The target is an acyl carrier protein from Alphaproteobacteria.

Target sequence: MSTPHKRAMEAVLEAADLDIKVALEERGITDKHSEEADDTILDVAILHAWRIFVRINEAQGLTVDPGLFVDLASELAEDMAEDREQ

Starting binder sequence: MSKKKKFKKDAKKLKRRLKKIAPQMAEDVSNKPKKKSAAKKKKFKEAAKKAKKQVKDVFEEKDDYSDMYKLAMELIKDILAIAIILLELPSKSQ

Predicted complex (target, then binder):
Amino acid sequence: MSTPHKRAMEAVLEAADLDIKVALEERGITDKHSEEADDTILDVAILHAWRIFVRINEAQGLTVDPGLFVDLASELAEDMAEDREQ
Amino acid sequence: MSKKKKFKKDAKKLKRRLKKIAPQMAEDVSNKPKKKSAAKKKKFKEAAKKAKKQVKDVFEEKDDYSDMYKLAMELIKDILAIAIILLELPSKSQ
């Protein structure tokens, strides 16, 4: 991966991190390990991932398919959980 | 509780949240879904596998957040990396 792409990724990830912090503050959530914090984090992250998925499909000339997004994101999450246990 | 059970619980929660909002996403993109072919899903998954090697050190994890936060940020990172890999392929062959 090129250095400009790495920097762009870092910028997007930092923006997502900031959006999570803002969302937690707006919802009055102070315990970052609570169920409410986890739900908020997921809401923000899923939105960010969805917007990127939309842009990928549009750039490839493909119709955006929410079902494919759900399947892909679900498999990625399962793979990450398996990787962390090892 | 083992760490293995914790991560699987977090992944299941993410999947439930995705399924809750999927109908709303379907309405947003109209009623003309293209095929959810195994070939298209395979293309995206192969890109994700390649991407994990490239983005391993892109974003340092925060110590004071939950395991759910780590999972969520990894999801965004993986989708971004897929975008980079897939978008670079057409420029190579044109």
């Amino acid at each position: 991966m090129s250095t400009p792409h790495k920097r762009a990724m870092e910028a997007v990830l930092e923006a997502a991190d900031l959006d999570i912090k803002v969302a937690l503050e707006e919802r009055g959530i102070t315990d970052k390990h609570s169920e409410e914090a986890d739900d908020t984090i997921l809401d923000v992250a899923i939105l960010h991932a969805w917007r990127i998925f939309v842009r990928i499909n549009e750039a490839q000339g493909l119709t955006v398919d929410p079902g494919l997004f759900v399947d892909l994101a679900s498999e990625l999450a399962e793979d990450m959980a398996e990787d962390r246990e090892q | 509780m083992s760490k293995k059970k914790k991560f699987k619980k977090d992944a299941k929660k993410l999947k439930r949240r995705l399924k809750k909002i999927a109908p709303q996403m379907a309405e947003d993109v109209s009623n003309k879904p293209k095929k959810k072919s195994a070939a298209k899903k395979k293309k995206f998954k192969e890109a994700a596998k390649k991407a994990k090697k490239q983005v391993k050190d892109v974003f340092e994890e925060k110590d004071d957040y939950s395991d759910m936060y780590k999972l969520a940020m990894e999801l965004i990172k993986d989708i971004l990396a897929i975008a980079i890999i897939l978008l670079e392929l057409p420029s190579k062959s044109q």

All structures here are computer models, and every effect on binding is predicted from them rather than measured.

## Design 1: Positions 7, 25, 61, 78

What do F7->K, M25->L, E61->L and D78->I do to the starting binder? F7 touches target A81 and R84, M25 meets target W50, P66 and F69, and D78 lies against target L76 and M80. E61 has no lasting contact.

Result: Predicted affinity rises, and this becomes the reference. K7 keeps target A81, L25 keeps W50 and F69, and L61 stays free. I78 puts hydrocarbon where a charge faced nonpolar residues, a plausible but unisolated benefit.

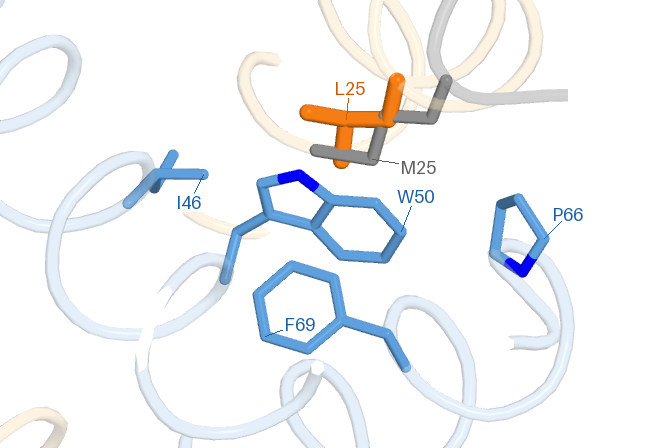
M25->L near target W50, P66 and F69, with the old side chain gray, the new one orange and target residues blue. Throughout, dashed lines are the polar contacts of just the one model drawn; only those that persist from model to model count as bonds in the text.

## Design 2: Positions 17, 40, 90

What follows from R17->A, K40->V and P90->Y? R17 forms salt bridges with target D39 and D43, K40 hydrogen-bonds to target N57 and the T63 backbone, and P90 has no regular partner.

Result: The mutations are predicted to improve binding and are carried forward. A17 touches target L42, V40 touches L62, and Y90 reaches Q60. The lost polar bonds appear dispensable, perhaps because water competes for them.

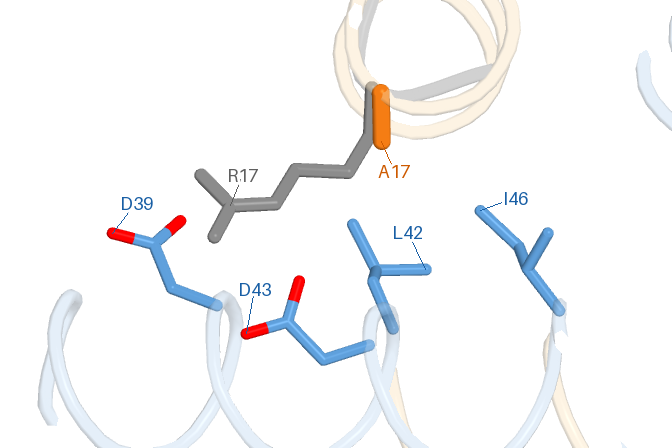
R17->A beside target D39, L42 and D43.

## Design 3: Positions 7, 84

How do K7->L and I84->L compare with the reference? K7 touches target A81, and I84 touches target H5 and M9.

Result: Predicted affinity holds steady, and the reference stays. L7 adds target R84, while L84 keeps the same partners. Both sites seem to tolerate leucine.

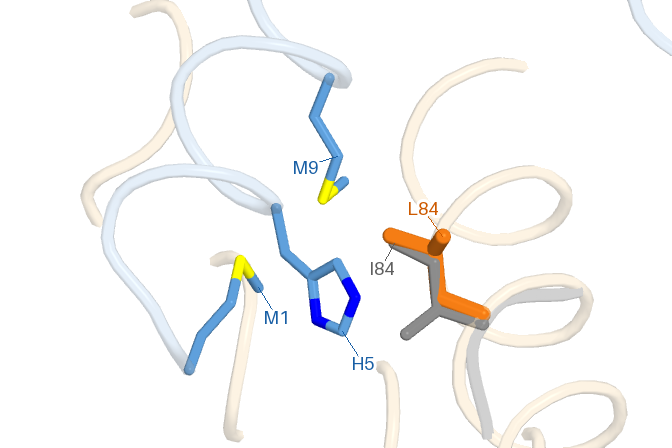
I84->L beside target H5 and M9.

## Design 4: Positions 14, 43, 69

What happens with L14->F, K43->R and Y69->F? L14 rests on target L42 and A77, K43 hydrogen-bonds to target Q60, and Y69 hydrogen-bonds to target D17 while touching I20.

Result: This design is predicted to weaken binding and is set aside. F14 and R43 retain their partners, but F69 lacks the hydroxyl that bonded to target D17. That loss, or bulk at 14, may be responsible.

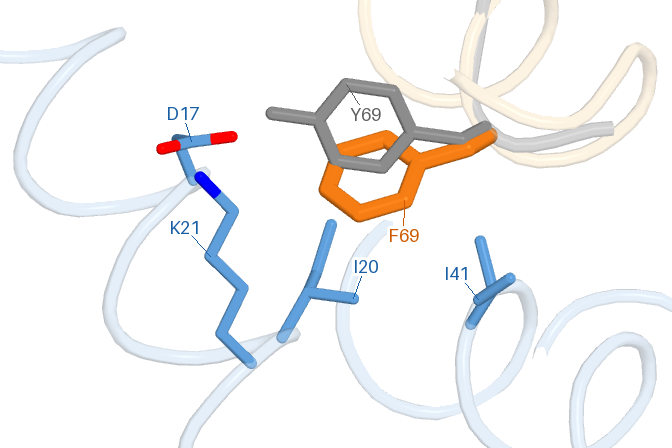
Y69->F among target D17, I20, K21 and I41.

## Design 5: Positions 71, 77, 86

How does the binder fare with L71->S, K77->F and L86->Y? The original residues touch target M80, L13 and I56, respectively.

Result: Predicted affinity falls sharply, so the reference stands. F77 adds target M9 and Y86 adds Q60, but S71 only grazes M80. Losing nonpolar cover there may outweigh the additions.

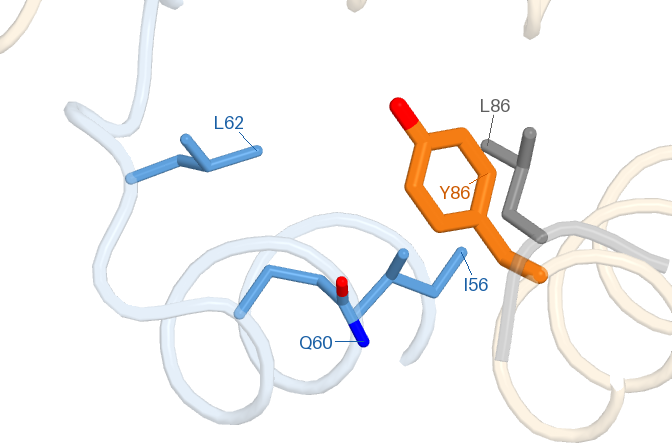
L86->Y near target I56 and Q60.

## Design 6: Positions 68, 77, 79

What do M68->L, K77->I and I79->K bring? M68 touches target D38 and L42, K77 touches target L13, and I79 sits among target I52, L72 and L76.

Result: They are predicted to impair binding severely and are dropped. No reliable complex emerges. Placing lysine's charge in a hydrophobic patch is a likely cause.

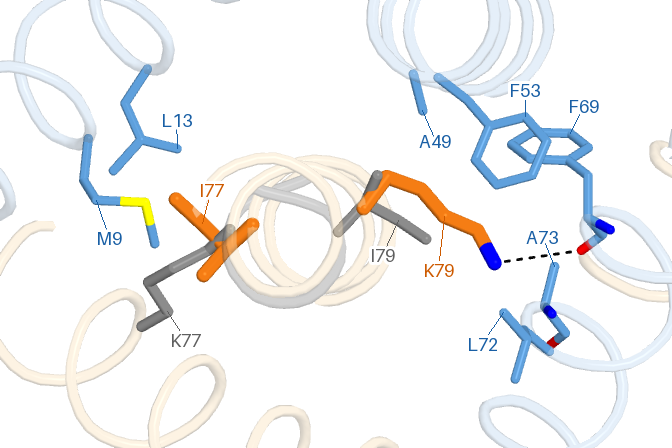
I79->K and K77->I with target L13, A49, F53 and L72.

## Design 7: Positions 14, 77, 83

What is the effect of L14->V, K77->Q and A83->S? L14 meets target L42 and A77, K77 meets target L13, and A83 meets target I56.

Result: Predicted affinity falls, and the reference stays. All keep their partners, and Q77 adds target M9. Valine may fill its space less well, and serine's hydroxyl may suit target I56 poorly.

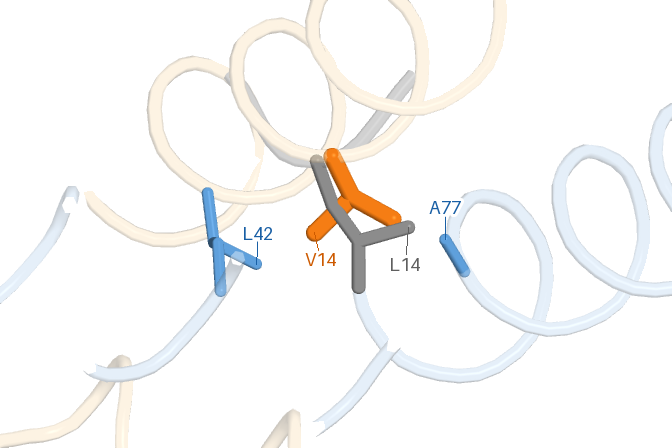
L14->V beside target L42 and A77.

## Design 8: Positions 54, 58, 76, 80

What comes of Q54->I, V58->I, I76->L and L80->V? On the target, Q54 touches M1; V58 touches K6 and M9; I76 touches L13, A45 and H48; and L80 touches M9, V12, L13 and I52.

Result: Binding is predicted to stay about the same, as does the reference. I54 and I58 touch target M1. L76 trades target A45 for V12 and A49, while V80 keeps only M9 and V12. The hydrophobic surface seems to accommodate this repacking.

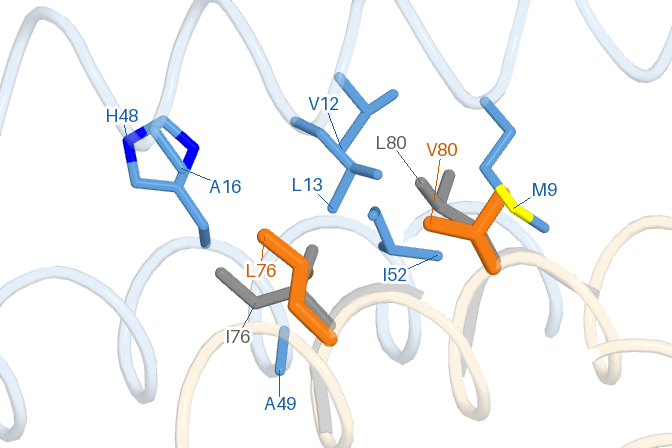
I76->L and L80->V near target M9, V12, L13 and H48.

## Design 9: Positions 44, 76, 84

What about F44->L, I76->W and I84->F? F44 lies on target F53, I56 and L68, I76 on target L13, A45 and H48, and I84 on target H5 and M9.

Result: The set is predicted to weaken binding greatly and is discarded. L44 scarcely reaches target F53, while W76 spreads to V12, A16, A49 and I52, and F84 adds I56. A gap at 44 or crowding by the new rings could explain it.

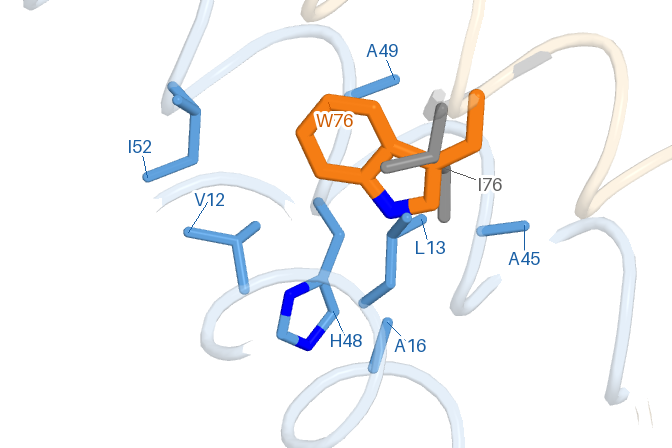
I76->W among target V12, L13, A16, H48 and I52.

## Design 10: Positions 14, 18, 76

How do L14->H, L18->F and I76->V perform? L14 contacts target L42 and A77, L18 contacts target I46, F69 and A73, and I76 contacts target L13, A45 and H48.

Result: Predicted affinity drops, leaving the reference in place. H14 and V76 keep their partners, while F18 shifts from target F69 toward S74 and A77. Histidine's polarity or valine's smaller volume may loosen the fit.

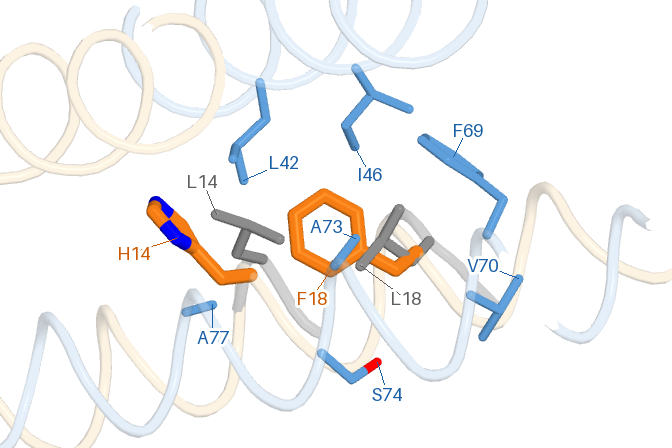
L18->F and L14->H near target L42, I46, A73 and A77.

## Design 11: Positions 31, 80

What do N31->V and L80->V do together? N31, in a loop, brushes target T63 and V64. L80 touches target M9, V12, L13 and I52.

Result: The pair is predicted to strengthen binding, making this the reference. V31 remains marginal, V80 keeps target M9 and V12, and binder L14 gains target I46. The contacts offer no clear explanation, and L80->V also appeared in the neutral Design 8.

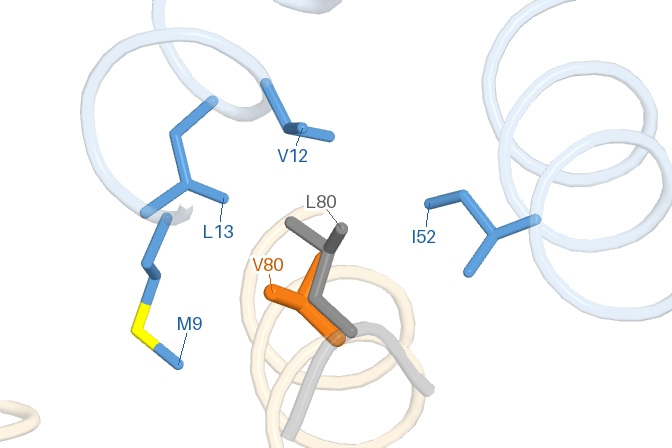
L80->V beside target M9, V12, L13 and I52.

## Design 12: Positions 14, 76, 83

What happens with L14->E, I76->Y and A83->Q? L14 now touches target L42, I46 and A77. I76 meets target L13, A45 and H48, and A83 meets target I56.

Result: Predicted affinity falls steeply, and the reference stays. The binder's placement becomes uncertain. Each mutation brings a polar group into largely nonpolar surroundings, and the larger residues may also clash.

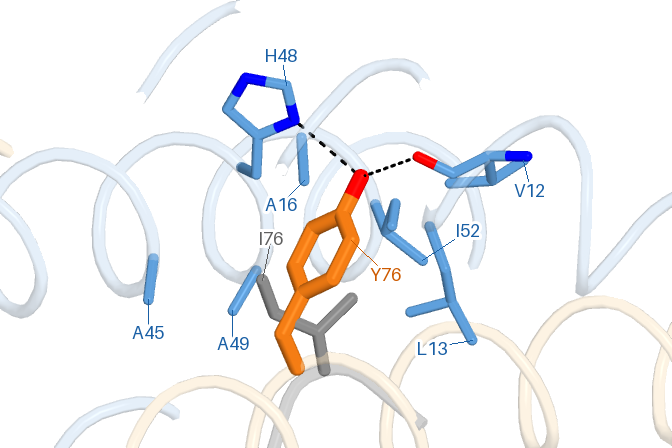
I76->Y among target L13, A45, H48 and A49.

## Design 13: Positions 11, 64, 71, 72

What follows from A11->K, D64->Q, L71->I and A72->Q? A11 touches target A77, D64 makes a backbone hydrogen bond with target H33, L71 touches target M80, and A72 grazes target I41 and A45.

Result: The design is predicted to impair binding greatly and is dropped. With no dependable binding arrangement to inspect, one guess is that the alanine sites lack room for long polar side chains.

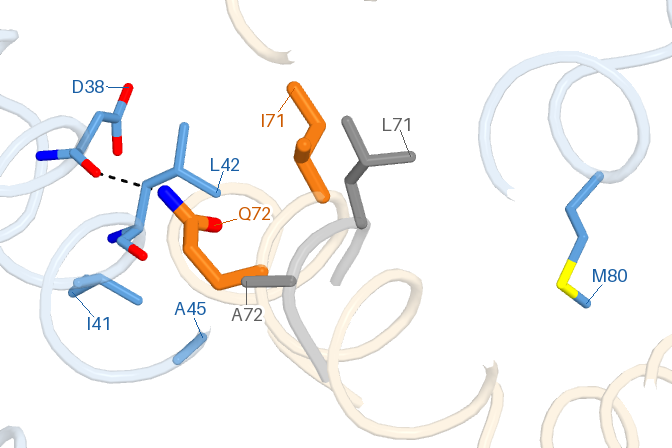
A72->Q and L71->I with target I41, A45 and M80.

## Design 14: Positions 28, 76

How do D28->E and I76->L fare? D28 skims target W50, and I76 rests on target L13, A45 and H48.

Result: Predicted affinity is essentially unchanged, so the reference stands. E28 remains peripheral, and L76 again trades target A45 for V12 and A49. As in Design 8, leucine seems an adequate substitute.

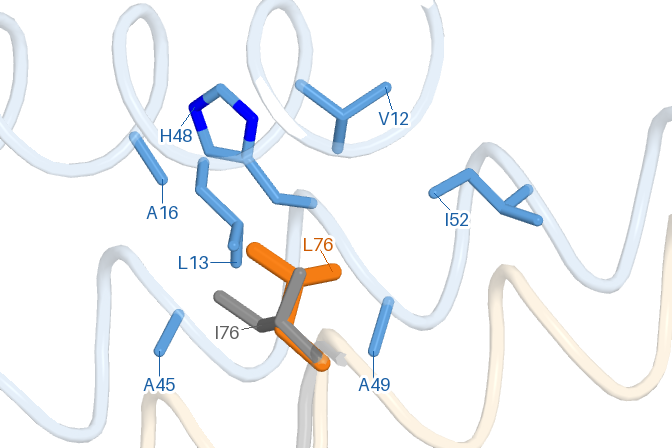
I76->L among target V12, L13, H48 and A49.

## Design 15: Positions 17, 41, 48

What do A17->M, K41->A and A48->V change? A17 touches target L42, K41 touches target L68, and A48 lightly meets target L72 and L76.

Result: They are predicted to weaken binding and are not kept. M17 adds target D39 and I46, A41 nearly loses L68, and V48 gains nothing. Long side chains may be unhelpful at 17, consistent with Design 2.

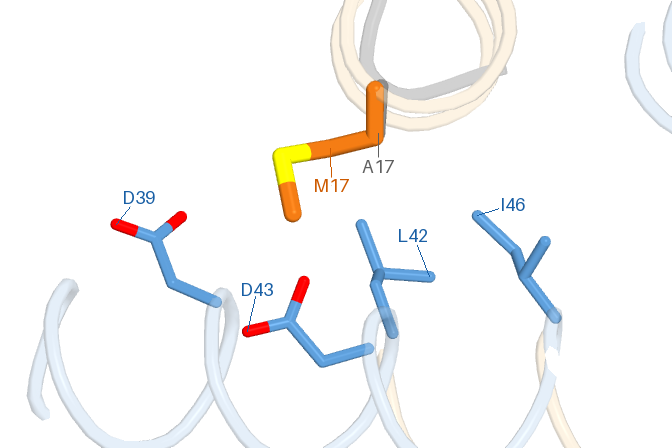
A17->M near target D39, L42 and I46.

## Design 16: Positions 33, 48

What is the effect of P33->G and A48->L? The loop residue P33 lies against target T63 and D65, while A48 grazes target L72 and L76.

Result: Predicted affinity declines, and the reference stays. L48 reaches target L72 and E75, but G33 loses proline's contacts. Glycine may also make the loop floppier.

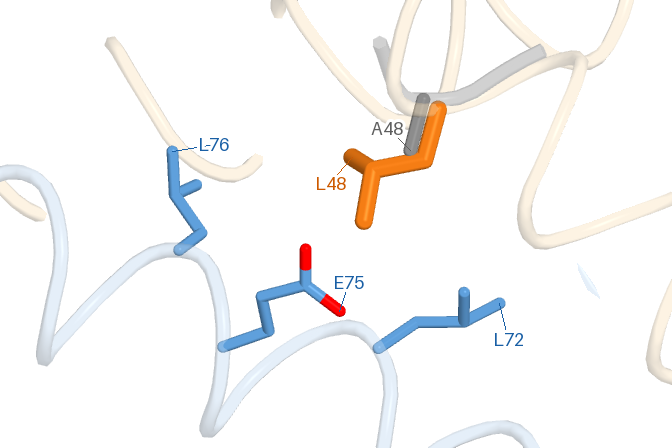
A48->L beside target L72, E75 and L76.

## Design 17: Positions 21, 79, 83

What comes of I21->Y, I79->E and A83->Y? I21 touches target I46, I79 touches target A49 and I52, and A83 touches target I56.

Result: The combination is predicted to impair binding and is set aside. Y21 gains a hydrogen bond to target D43, while E79 and Y83 keep their partners. As in Design 6, a charge at 79 probably suits its nonpolar neighbors poorly.

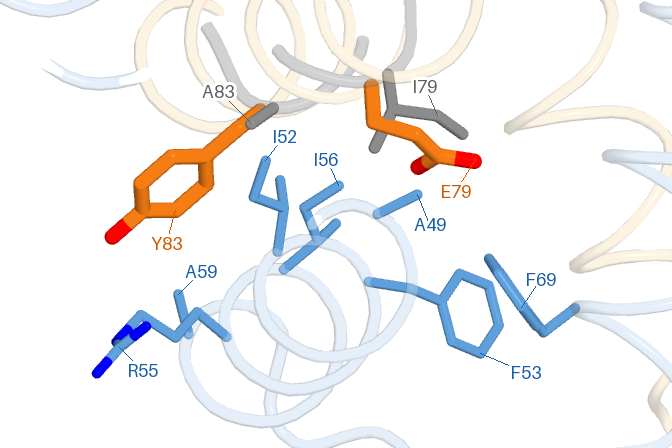
I79->E and A83->Y near target A49, I52 and I56.

## Design 18: Positions 14, 84

How do L14->F and I84->V compare with the reference? L14 contacts target L42, I46 and A77, and I84 contacts target M1 and H5.

Result: Predicted affinity falls markedly, and neither mutation is kept. F14 exchanges target I46 for A73, and V84 loses M1. Every design replacing L14 fares worse, suggesting a shape preference, though it never changes alone.

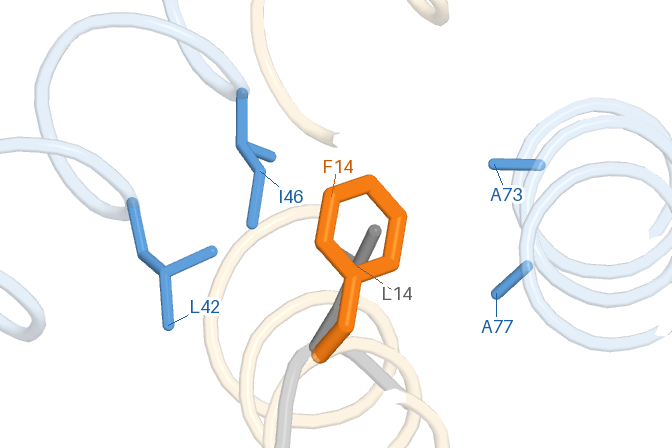
L14->F among target L42, I46, A73 and A77.

## What this target wants

The best binder is Design 11, predicted to bind far more strongly than the start. It carries F7->K, R17->A, M25->L, N31->V, K40->V, E61->L, D78->I, L80->V and P90->Y.

Final sequence: MSKKKKKKKDAKKLKRALKKIAPQLAEDVSVKPKKKSAAVKKKFKEAAKKAKKQVKDVFELKDDYSDMYKLAMELIKIIVAIAIILLELYSKSQ

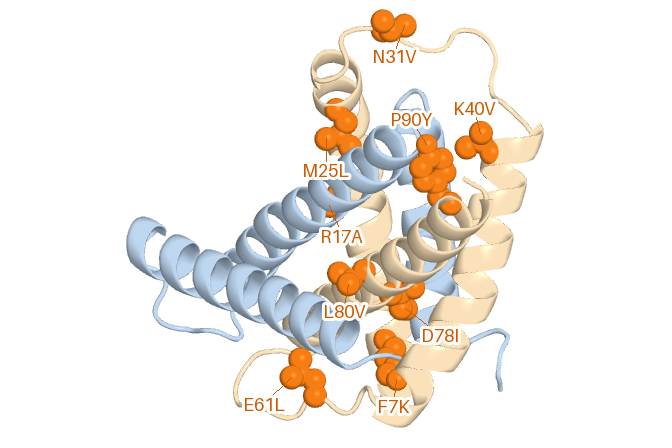
The final complex, with the target pale blue, the binder pale orange and side chains that differ from the start as orange spheres.

The predictions favor medium-sized aliphatic side chains against the target's helices, although mutations were only tested in groups. In the binder's first helix, L14 and L18 cover target L42, I46, A73 and A77. In its third, L71 and I78 cover target M80, and I79 meets target A49 and I52. Isoleucine or leucine suits binder positions 76 and 84, and valine suffices at 80.

Around this core, the favored binder keeps aromatic F44 against target F53 and I56, P33 in its loop, and Y69 hydrogen-bonded to target D17. Alanine remains at binder positions 11, 17, 48, 72 and 83.

The predictions argue against charge at binder positions 14 and 79, large rings at 14, 76 and 84, and shrinking those three to valine. Extra contacts alone do not reliably raise predicted affinity.